# A minibinder against the bacterial anti-sigma F factor antagonist

Target sequence: MLHYEIQGDSLIIYIKDELDHHAVTYLRETSDRLIEAGNVKNIVFDFKDVSFMDSSGIGLIMGRYKKVMFIGGKAAVTNVGNAVDRIFKISGLYKIIEKYDTIQEALYENRI

Starting binder: PQELLEQVRRIDERFKEKLPIFAPIFSFVKLQFEALVNSGKATKEEILKMAFEIINFVEEFKEYLGEELEELERLYEEYKN

Predicted complex (target, then binder):
């Protein structure tokens, strides 16, 4: 199951409605390794397949943002449905992470 | 379940102190957990599920909140058993 891919210096993470503990751990460790090795600077989260967002998912997003922030990178969210959009708005996530309609829009903005 | 909630509230205060950028987001998570616990309608499994989600959230900040996370994990296991 593909959970991520790399385009240029951006890591694209595909979020699912339910991330079990193993998937969260795998994504954290893998992204840490890629960022520390200098392979990636920016992160884009895709919510195309997400209709619900729990605290684990919010935590993963925040932890990945924290990681790239220290190296001057950016994080973005894309394909956010209405229900998840409301959660991100109410939680205050949009104060620190930008929303784009598509992955390609996010990649364009992160490169500039 | 009150012990879990009290520890989550303590973690919220530590976020405000140590990690102000992330504190509002964790406060939102804490409010959701408070609502669940205080509803009087939540099952033990529902409370444990959300508490585990919070543990996963705090794990991302282990370098700042390790001691508080360890206590939350201990209370989780105690309530689970």

No binding was measured; all structures and outcomes described here came from computational prediction.

## Helix 3 beside the target's arginines

Round 1 made the substitution E59Y on the binder's third helix, where the glutamate rested against target R28. The predicted verdict was an improved binder. Y59 kept the same partner, and its ring may have offered a broader surface to the arginine's flat, charged end. This design became the reference, the best so far and the base for subsequent substitutions.

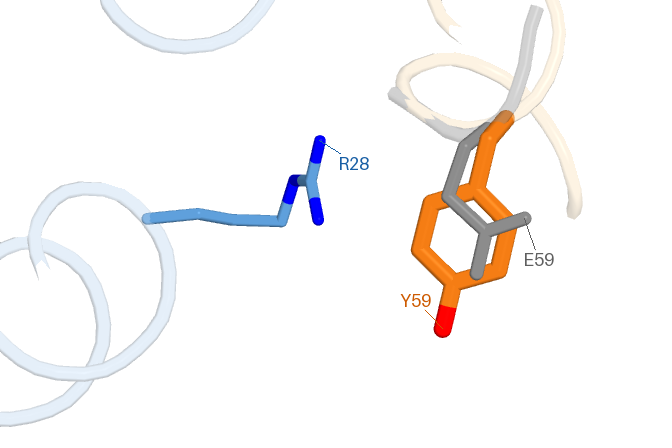
E59Y beside target R28, with the old side chain in gray, the new one in orange and target residues in blue. Only one of the repeated predictions is pictured each time, with dashes for its possible hydrogen bonds; only those that persist from model to model count as bonds in the text.

Round 2 tried E60S. The binder's E60 lay against target R28, G59, L60 and G63, formed salt bridges with R28 and R64, and made a backbone hydrogen bond to K66. The substitution was predicted to destabilize the complex greatly and was dropped. Serine only grazed this patch, presumably lacking both the reach and the negative charge to engage the arginines.

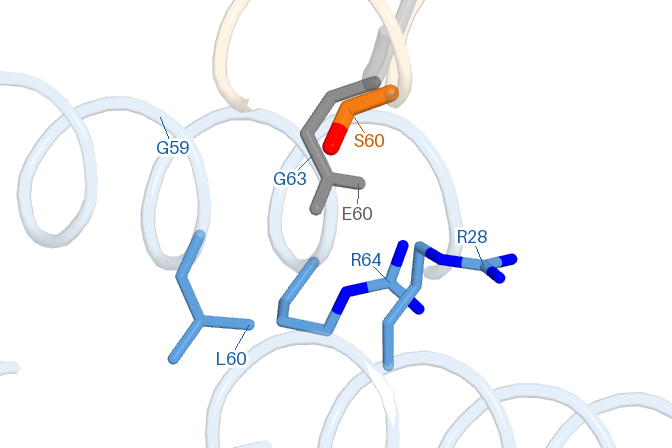
E60S with target R28, G59, L60, G63 and R64.

## The hydrophobic patch around target M62

Round 3 combined I25V/F57L/F61L. On the target, the binder's I25 touched M62, L93 and I96, its F57 touched I58 and G59, and its F61 touched M62 and K66. My read of the prediction was a large loss in affinity, and the set was discarded. V25 gained a backbone hydrogen bond with target S91 but lost I96, while L57 lost I58 and L61 lost M62. Shrinking these side chains together may have left the patch underfilled, though no single culprit could be named.

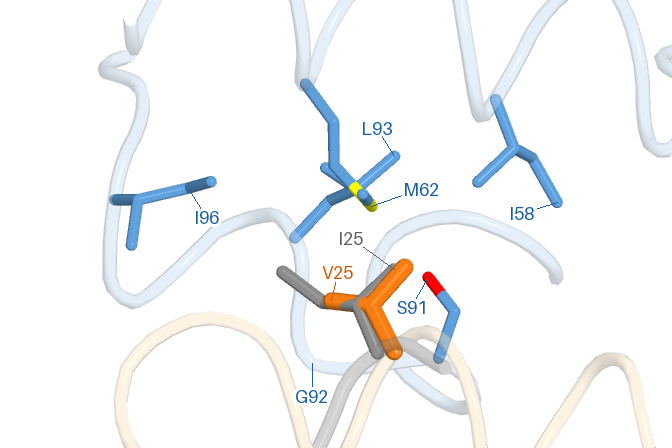
I25V with target I58, M62, S91, G92, L93 and I96.

Round 4 tested F57L alone, replacing the ring that met target I58 and G59. Relative to the reference, it was predicted to bind better, and it was carried forward. L57 touched target G59 and M62, while the binder's F15, F22 and F28 picked up M62, I96 and I58, respectively. Some contacts elsewhere lapsed, but the smaller leucine may have let its neighbors settle closer. The previous round's loss therefore seemed to involve I25V, F61L or the combination.

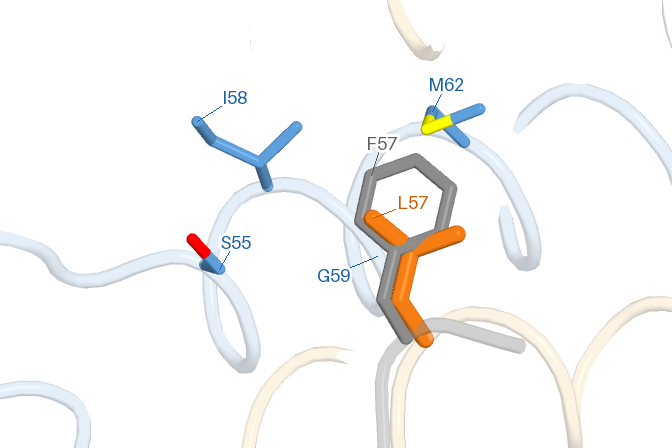
F57L with target S55, I58, G59 and M62.

Round 5 introduced I25A on helix 2, where the isoleucine sat among target M62, G92, L93 and I96. The computed verdict was an impaired binder, so I25 stayed. Alanine retained M62 and L93 and gained a backbone hydrogen bond with target S91, but lost G92 and I96. That bond apparently could not repay the loss of a closely fitting nonpolar side chain.

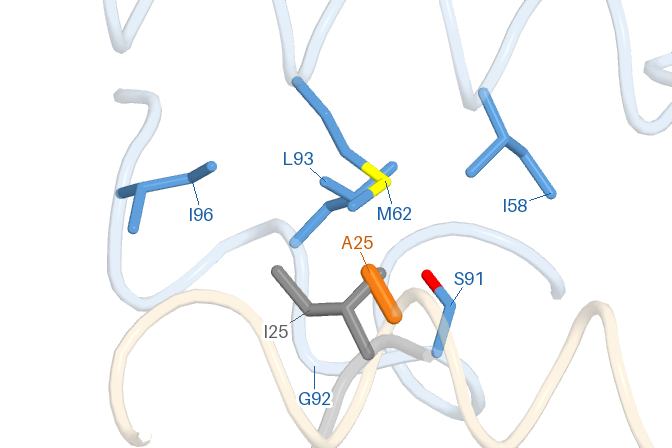
I25A with target I58, M62, S91, G92, L93 and I96.

Round 6 made F28N, replacing a ring that leaned on target I58, I90 and S91. The modelled complex was severely destabilized, and the substitution was rejected. The variant could not be placed reliably on the target, so there were no new contacts to read. A small, polar amide was probably a poor replacement for a large nonpolar surface against those isoleucines.

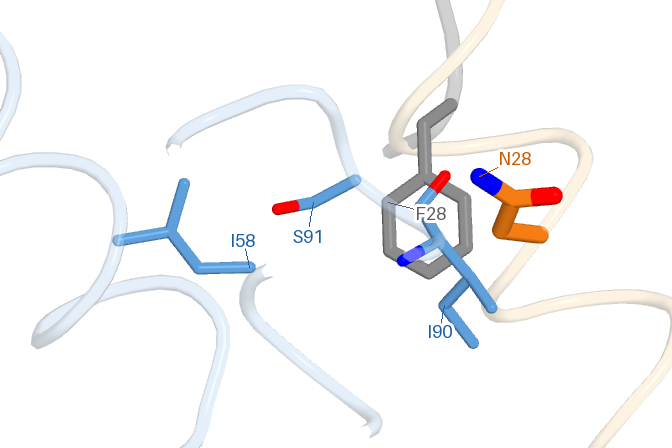
F28N laid onto the earlier design's pose, with target I58, I90 and S91.

## Across helices 2 and 3

Round 7 combined F22G/F28M/E60R. The binder's F22 contacted target M62, Y65, K66 and I96, its F28 contacted I58, I90 and S91, and its E60 paired with R28 and R64. I read the prediction as a steep loss in affinity, and nothing was kept. No trustworthy binding arrangement emerged. Removing aromatic rings, putting flexible glycine in a helix and facing arginines with another positive charge could each have contributed.

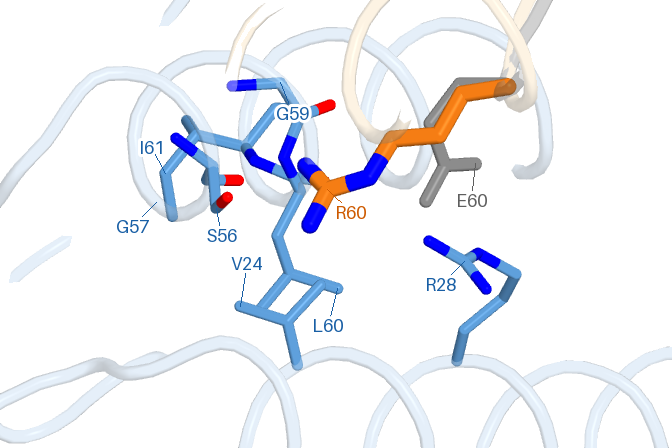
E60R laid onto the earlier design's pose, with target residues including V24, R28, G59 and L60.

## Helix 3 from target H21 to K66

Round 8 made K49Q/F52L/N56Y. In the reference, the binder's K49 just brushed target D54, its F52 rested on H21, and its N56 had only slight contact with H21, R28 and S56. The variant was expected to bind better and became the new reference.

Q49 remained peripheral, L52 kept target H21, and Y56 lay against H21 and S56. The binder's E53 also gained a hydrogen bond to the backbone of target S55, although its F28 lost I58. Tyrosine plausibly filled space that asparagine had left open, but the credit belonged to the set as a whole.

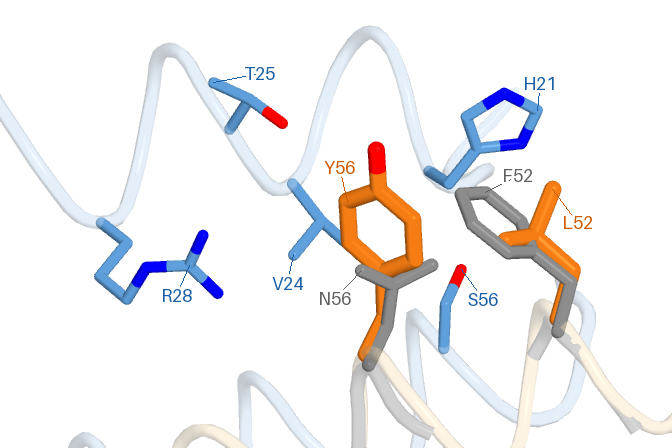
N56Y/F52L with target H21, V24, T25, R28 and S56.

Round 9 tried F61S, removing a ring that lay against target M62 and K66. The predicted verdict was a weaker binder, and F61 was retained. Serine scarcely reached either partner. The phenylalanine had probably been useful for covering the methionine and the nonpolar stem of the lysine.

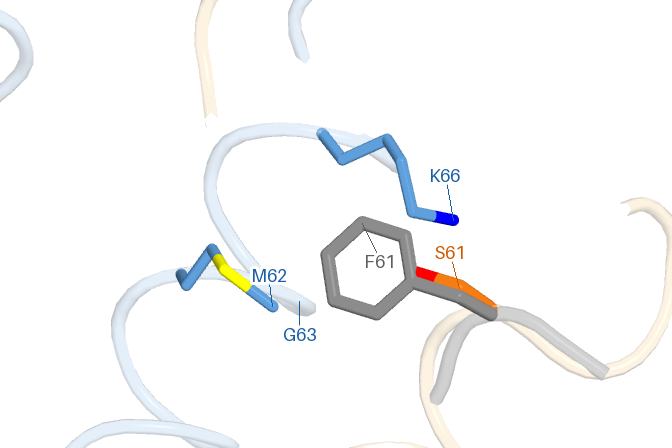
F61S with target M62, G63 and K66.

## The central face and its surroundings

Round 10 combined F22Q/L57T/E60F. The binder's F22 sat against target M62, Y65, K66 and I96, its L57 against G59 and M62, and its E60 beside R28 and R64. The outcome was a heavily destabilized complex in the prediction, and the reference stood. The variant's position on the target was unresolved. The set put polar groups at nonpolar contacts and an uncharged ring at a charged one, so several mismatches may have added up.

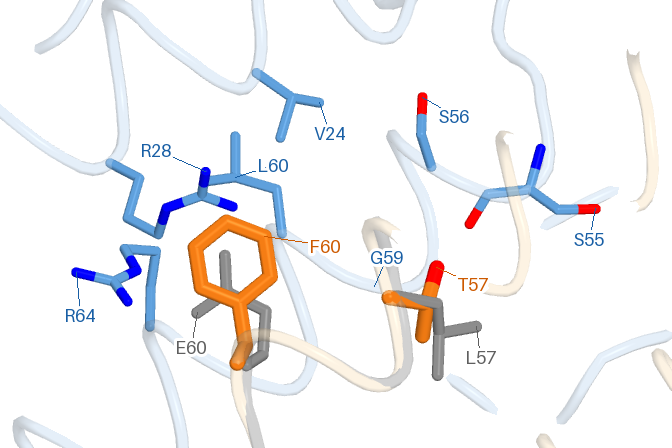
E60F/L57T laid onto the earlier design's pose, with target residues including R28, G59, L60 and R64.

Round 11 made A51V, at a helix 3 position with no consistent target contact. My read was no real difference in predicted affinity, so it was not adopted. Valine did not engage the target either, which likely explained the indifference. The binder's F28 and V29 picked up target I58 and S55, respectively, without evident benefit.

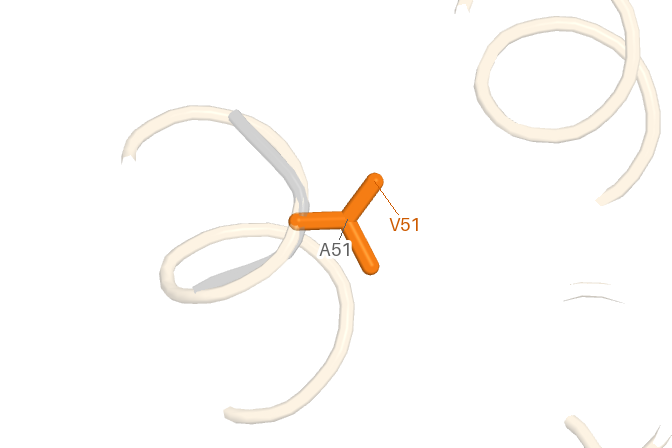
A51V, with no target residue close enough to be drawn.

Round 12 tested E60Y, replacing the glutamate that touched target R28 and G63 and paired with R28 and R64. Relative to the reference, it was predicted to bind far worse and was set aside. Tyrosine made broad contact with target R28, G59, L60, G63 and R64, but the salt bridges and the hydrogen bond to K66 vanished, as did the binder's E53 bond to target S55. Surface coverage apparently could not replace charge pairing here, even though tyrosine had suited the neighboring binder position 59.

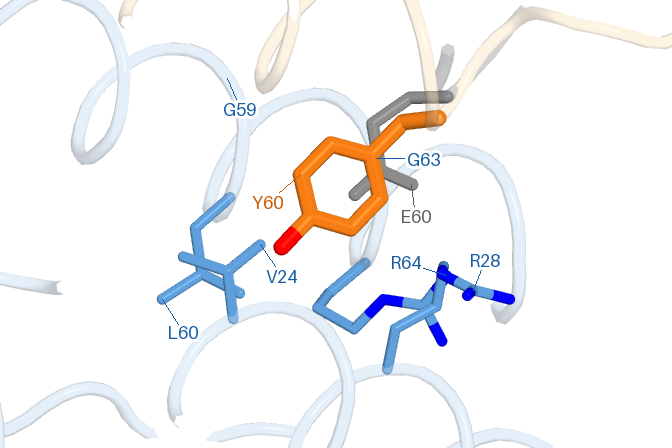
E60Y with target V24, R28, G59, L60, G63 and R64.

Round 13 combined P24A/E60N/F61V. The binder's P24 lightly touched target S91, its E60 held the arginine salt bridges, and its F61 covered target M62 and K66. The computed verdict was a badly impaired binder, and the set was dropped. No dependable complex was obtained. Losing the charge at 60 and the ring at 61 fitted earlier losses, while the effect of P24A could not be separated.

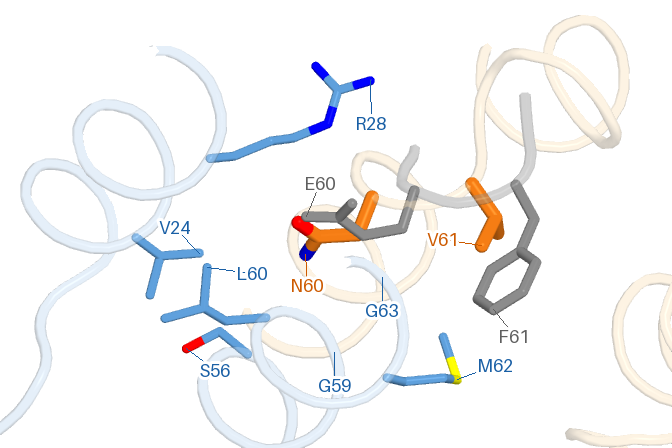
E60N/F61V with target residues including R28, G59, L60, M62 and G63.

Round 14 tried E60L, again exchanging the partner of target R28 and R64. It was predicted to destabilize the complex sharply, so E60 remained. The binder no longer had a well-defined placement. Leucine offers moderate bulk but no charge, so together with serine and tyrosine it suggested that the carboxylate mattered more than size alone.

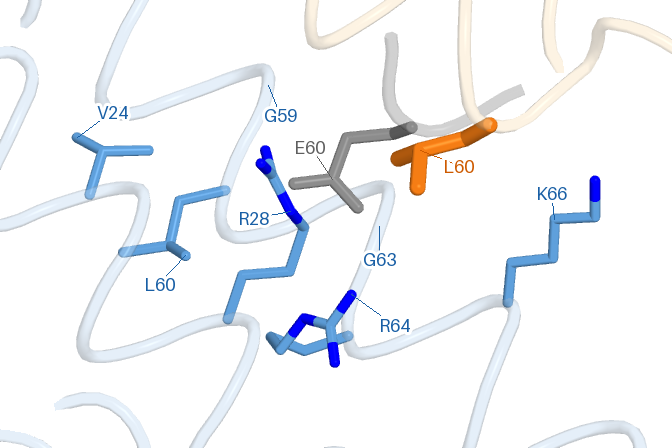
E60L laid onto the earlier design's pose, with target residues including R28, G63, R64 and K66.

## Helix 2 against target M62 and I96

Round 15 made I25F, where the isoleucine nestled among target M62, G92, L93 and I96. I read the result as a large drop in predicted affinity, and it was not kept. Phenylalanine touched the same residues, so its own contacts did not explain the loss. However, the binder's F22 lost target I96 and its Y56 lost S56, hinting that the larger ring disturbed the overall fit. With alanine also unfavorable, this site seemed selective for size and shape.

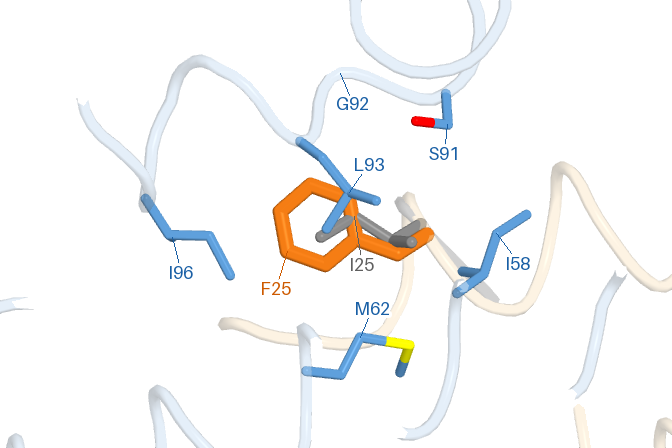
I25F with target I58, M62, S91, G92, L93 and I96.

Round 16 introduced F22Y at the ring contacting target M62, Y65, K66 and I96. It was expected to bind about as well as the reference, which stayed in place. Tyrosine kept all those partners; elsewhere, the binder's F15 lost target M62 and its F28 regained I58. The preserved ring probably did the same job, with the hydroxyl adding little.

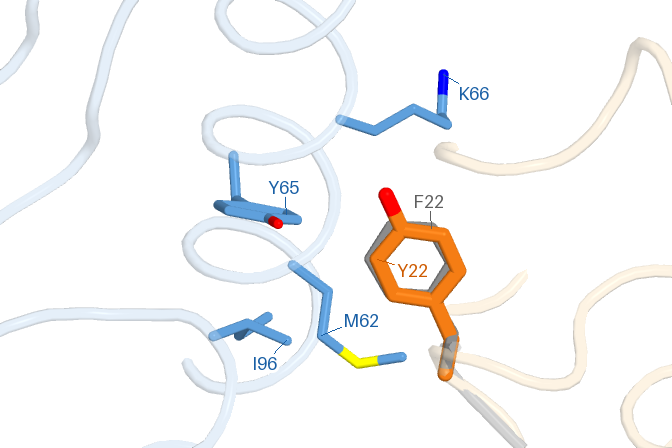
F22Y with target M62, Y65, K66 and I96.

## The edges and center of the interface

Round 17 combined M50I/Y56D/E63G. The binder's M50 skimmed target S55, its Y56 lay on H21 and S56, and its E63 formed a salt bridge with K66. The predicted verdict was a much poorer binder, and the set was rejected. Neither I50 nor G63 made lasting contact, while D56 touched target H21 and hydrogen-bonded to H21 and S56. Those bonds apparently did not offset some combination of the lost ring, the lost salt bridge and a helix loosened by glycine.

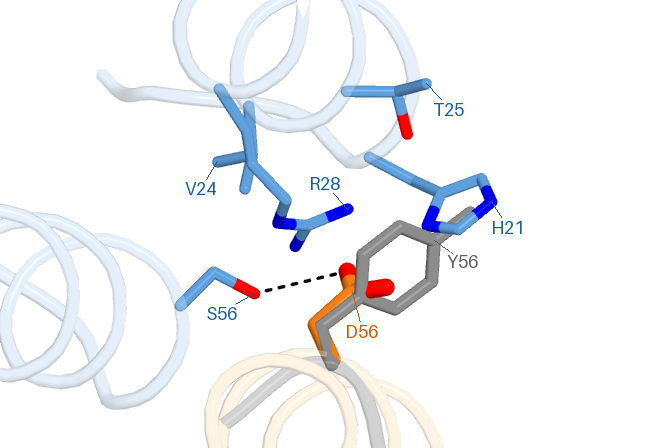
Y56D with target H21, V24, T25, R28 and S56.

Round 18 made I25K/L57E/E60T. The binder's I25 met target M62, G92, L93 and I96, its L57 met G59 and M62, and its E60 paired with R28 and R64. The modelled complex was strongly destabilized, leaving the reference unchanged. The prediction settled on no credible arrangement. Burying charges in the nonpolar patch while removing the arginines' partner was a likely cause, though the individual shares were unknown.

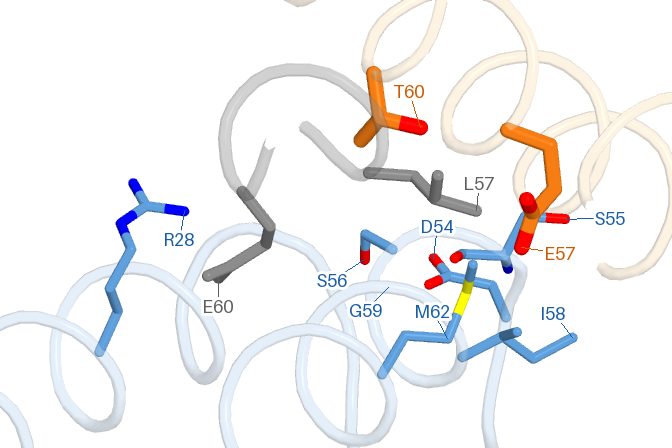
E60T/L57E laid onto the earlier design's pose, with target residues including R28, I58, G59 and M62.

## What the target asks of a binder

The best design was the reference from round 8, carrying K49Q/F52L/N56Y/F57L/E59Y. It was predicted to bind far better than the starting binder, with a confidently modelled interface.

Final binder: PQELLEQVRRIDERFKEKLPIFAPIFSFVKLQFEALVNSGKATKEEILQMALEIIYLVYEFKEYLGEELEELERLYEEYKN

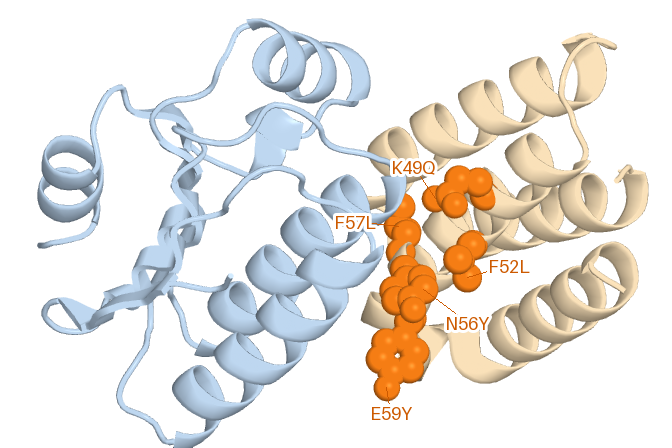
The final complex, with the target in pale blue, the binder in pale orange and side chains that differ from the start as orange spheres.

The predictions favored a closely fitted nonpolar face over target M62, I90, L93 and I96. On the binder, that meant phenylalanine or tyrosine at 22, isoleucine at 25, phenylalanine at 28 and 61, and leucine in preference to phenylalanine at 57. Beside that face, they favored glutamate at binder position 60 to pair with target R28 and R64, and tyrosine at 59 against R28. Near target H21, the binder's L52 and Y56 were favored as part of a set with Q49. Its E63 paired with target K66, but that contribution was never isolated.

The predictions argued against removing the negative charge at binder position 60, putting small polar residues at 28 or 61, and either shrinking position 25 to alanine or enlarging it to phenylalanine. Charges within the nonpolar face also looked unfavorable, though they were tried only in combination. Extra contacts alone were a poor guide: the favored side chains matched the neighboring target surface in both shape and charge.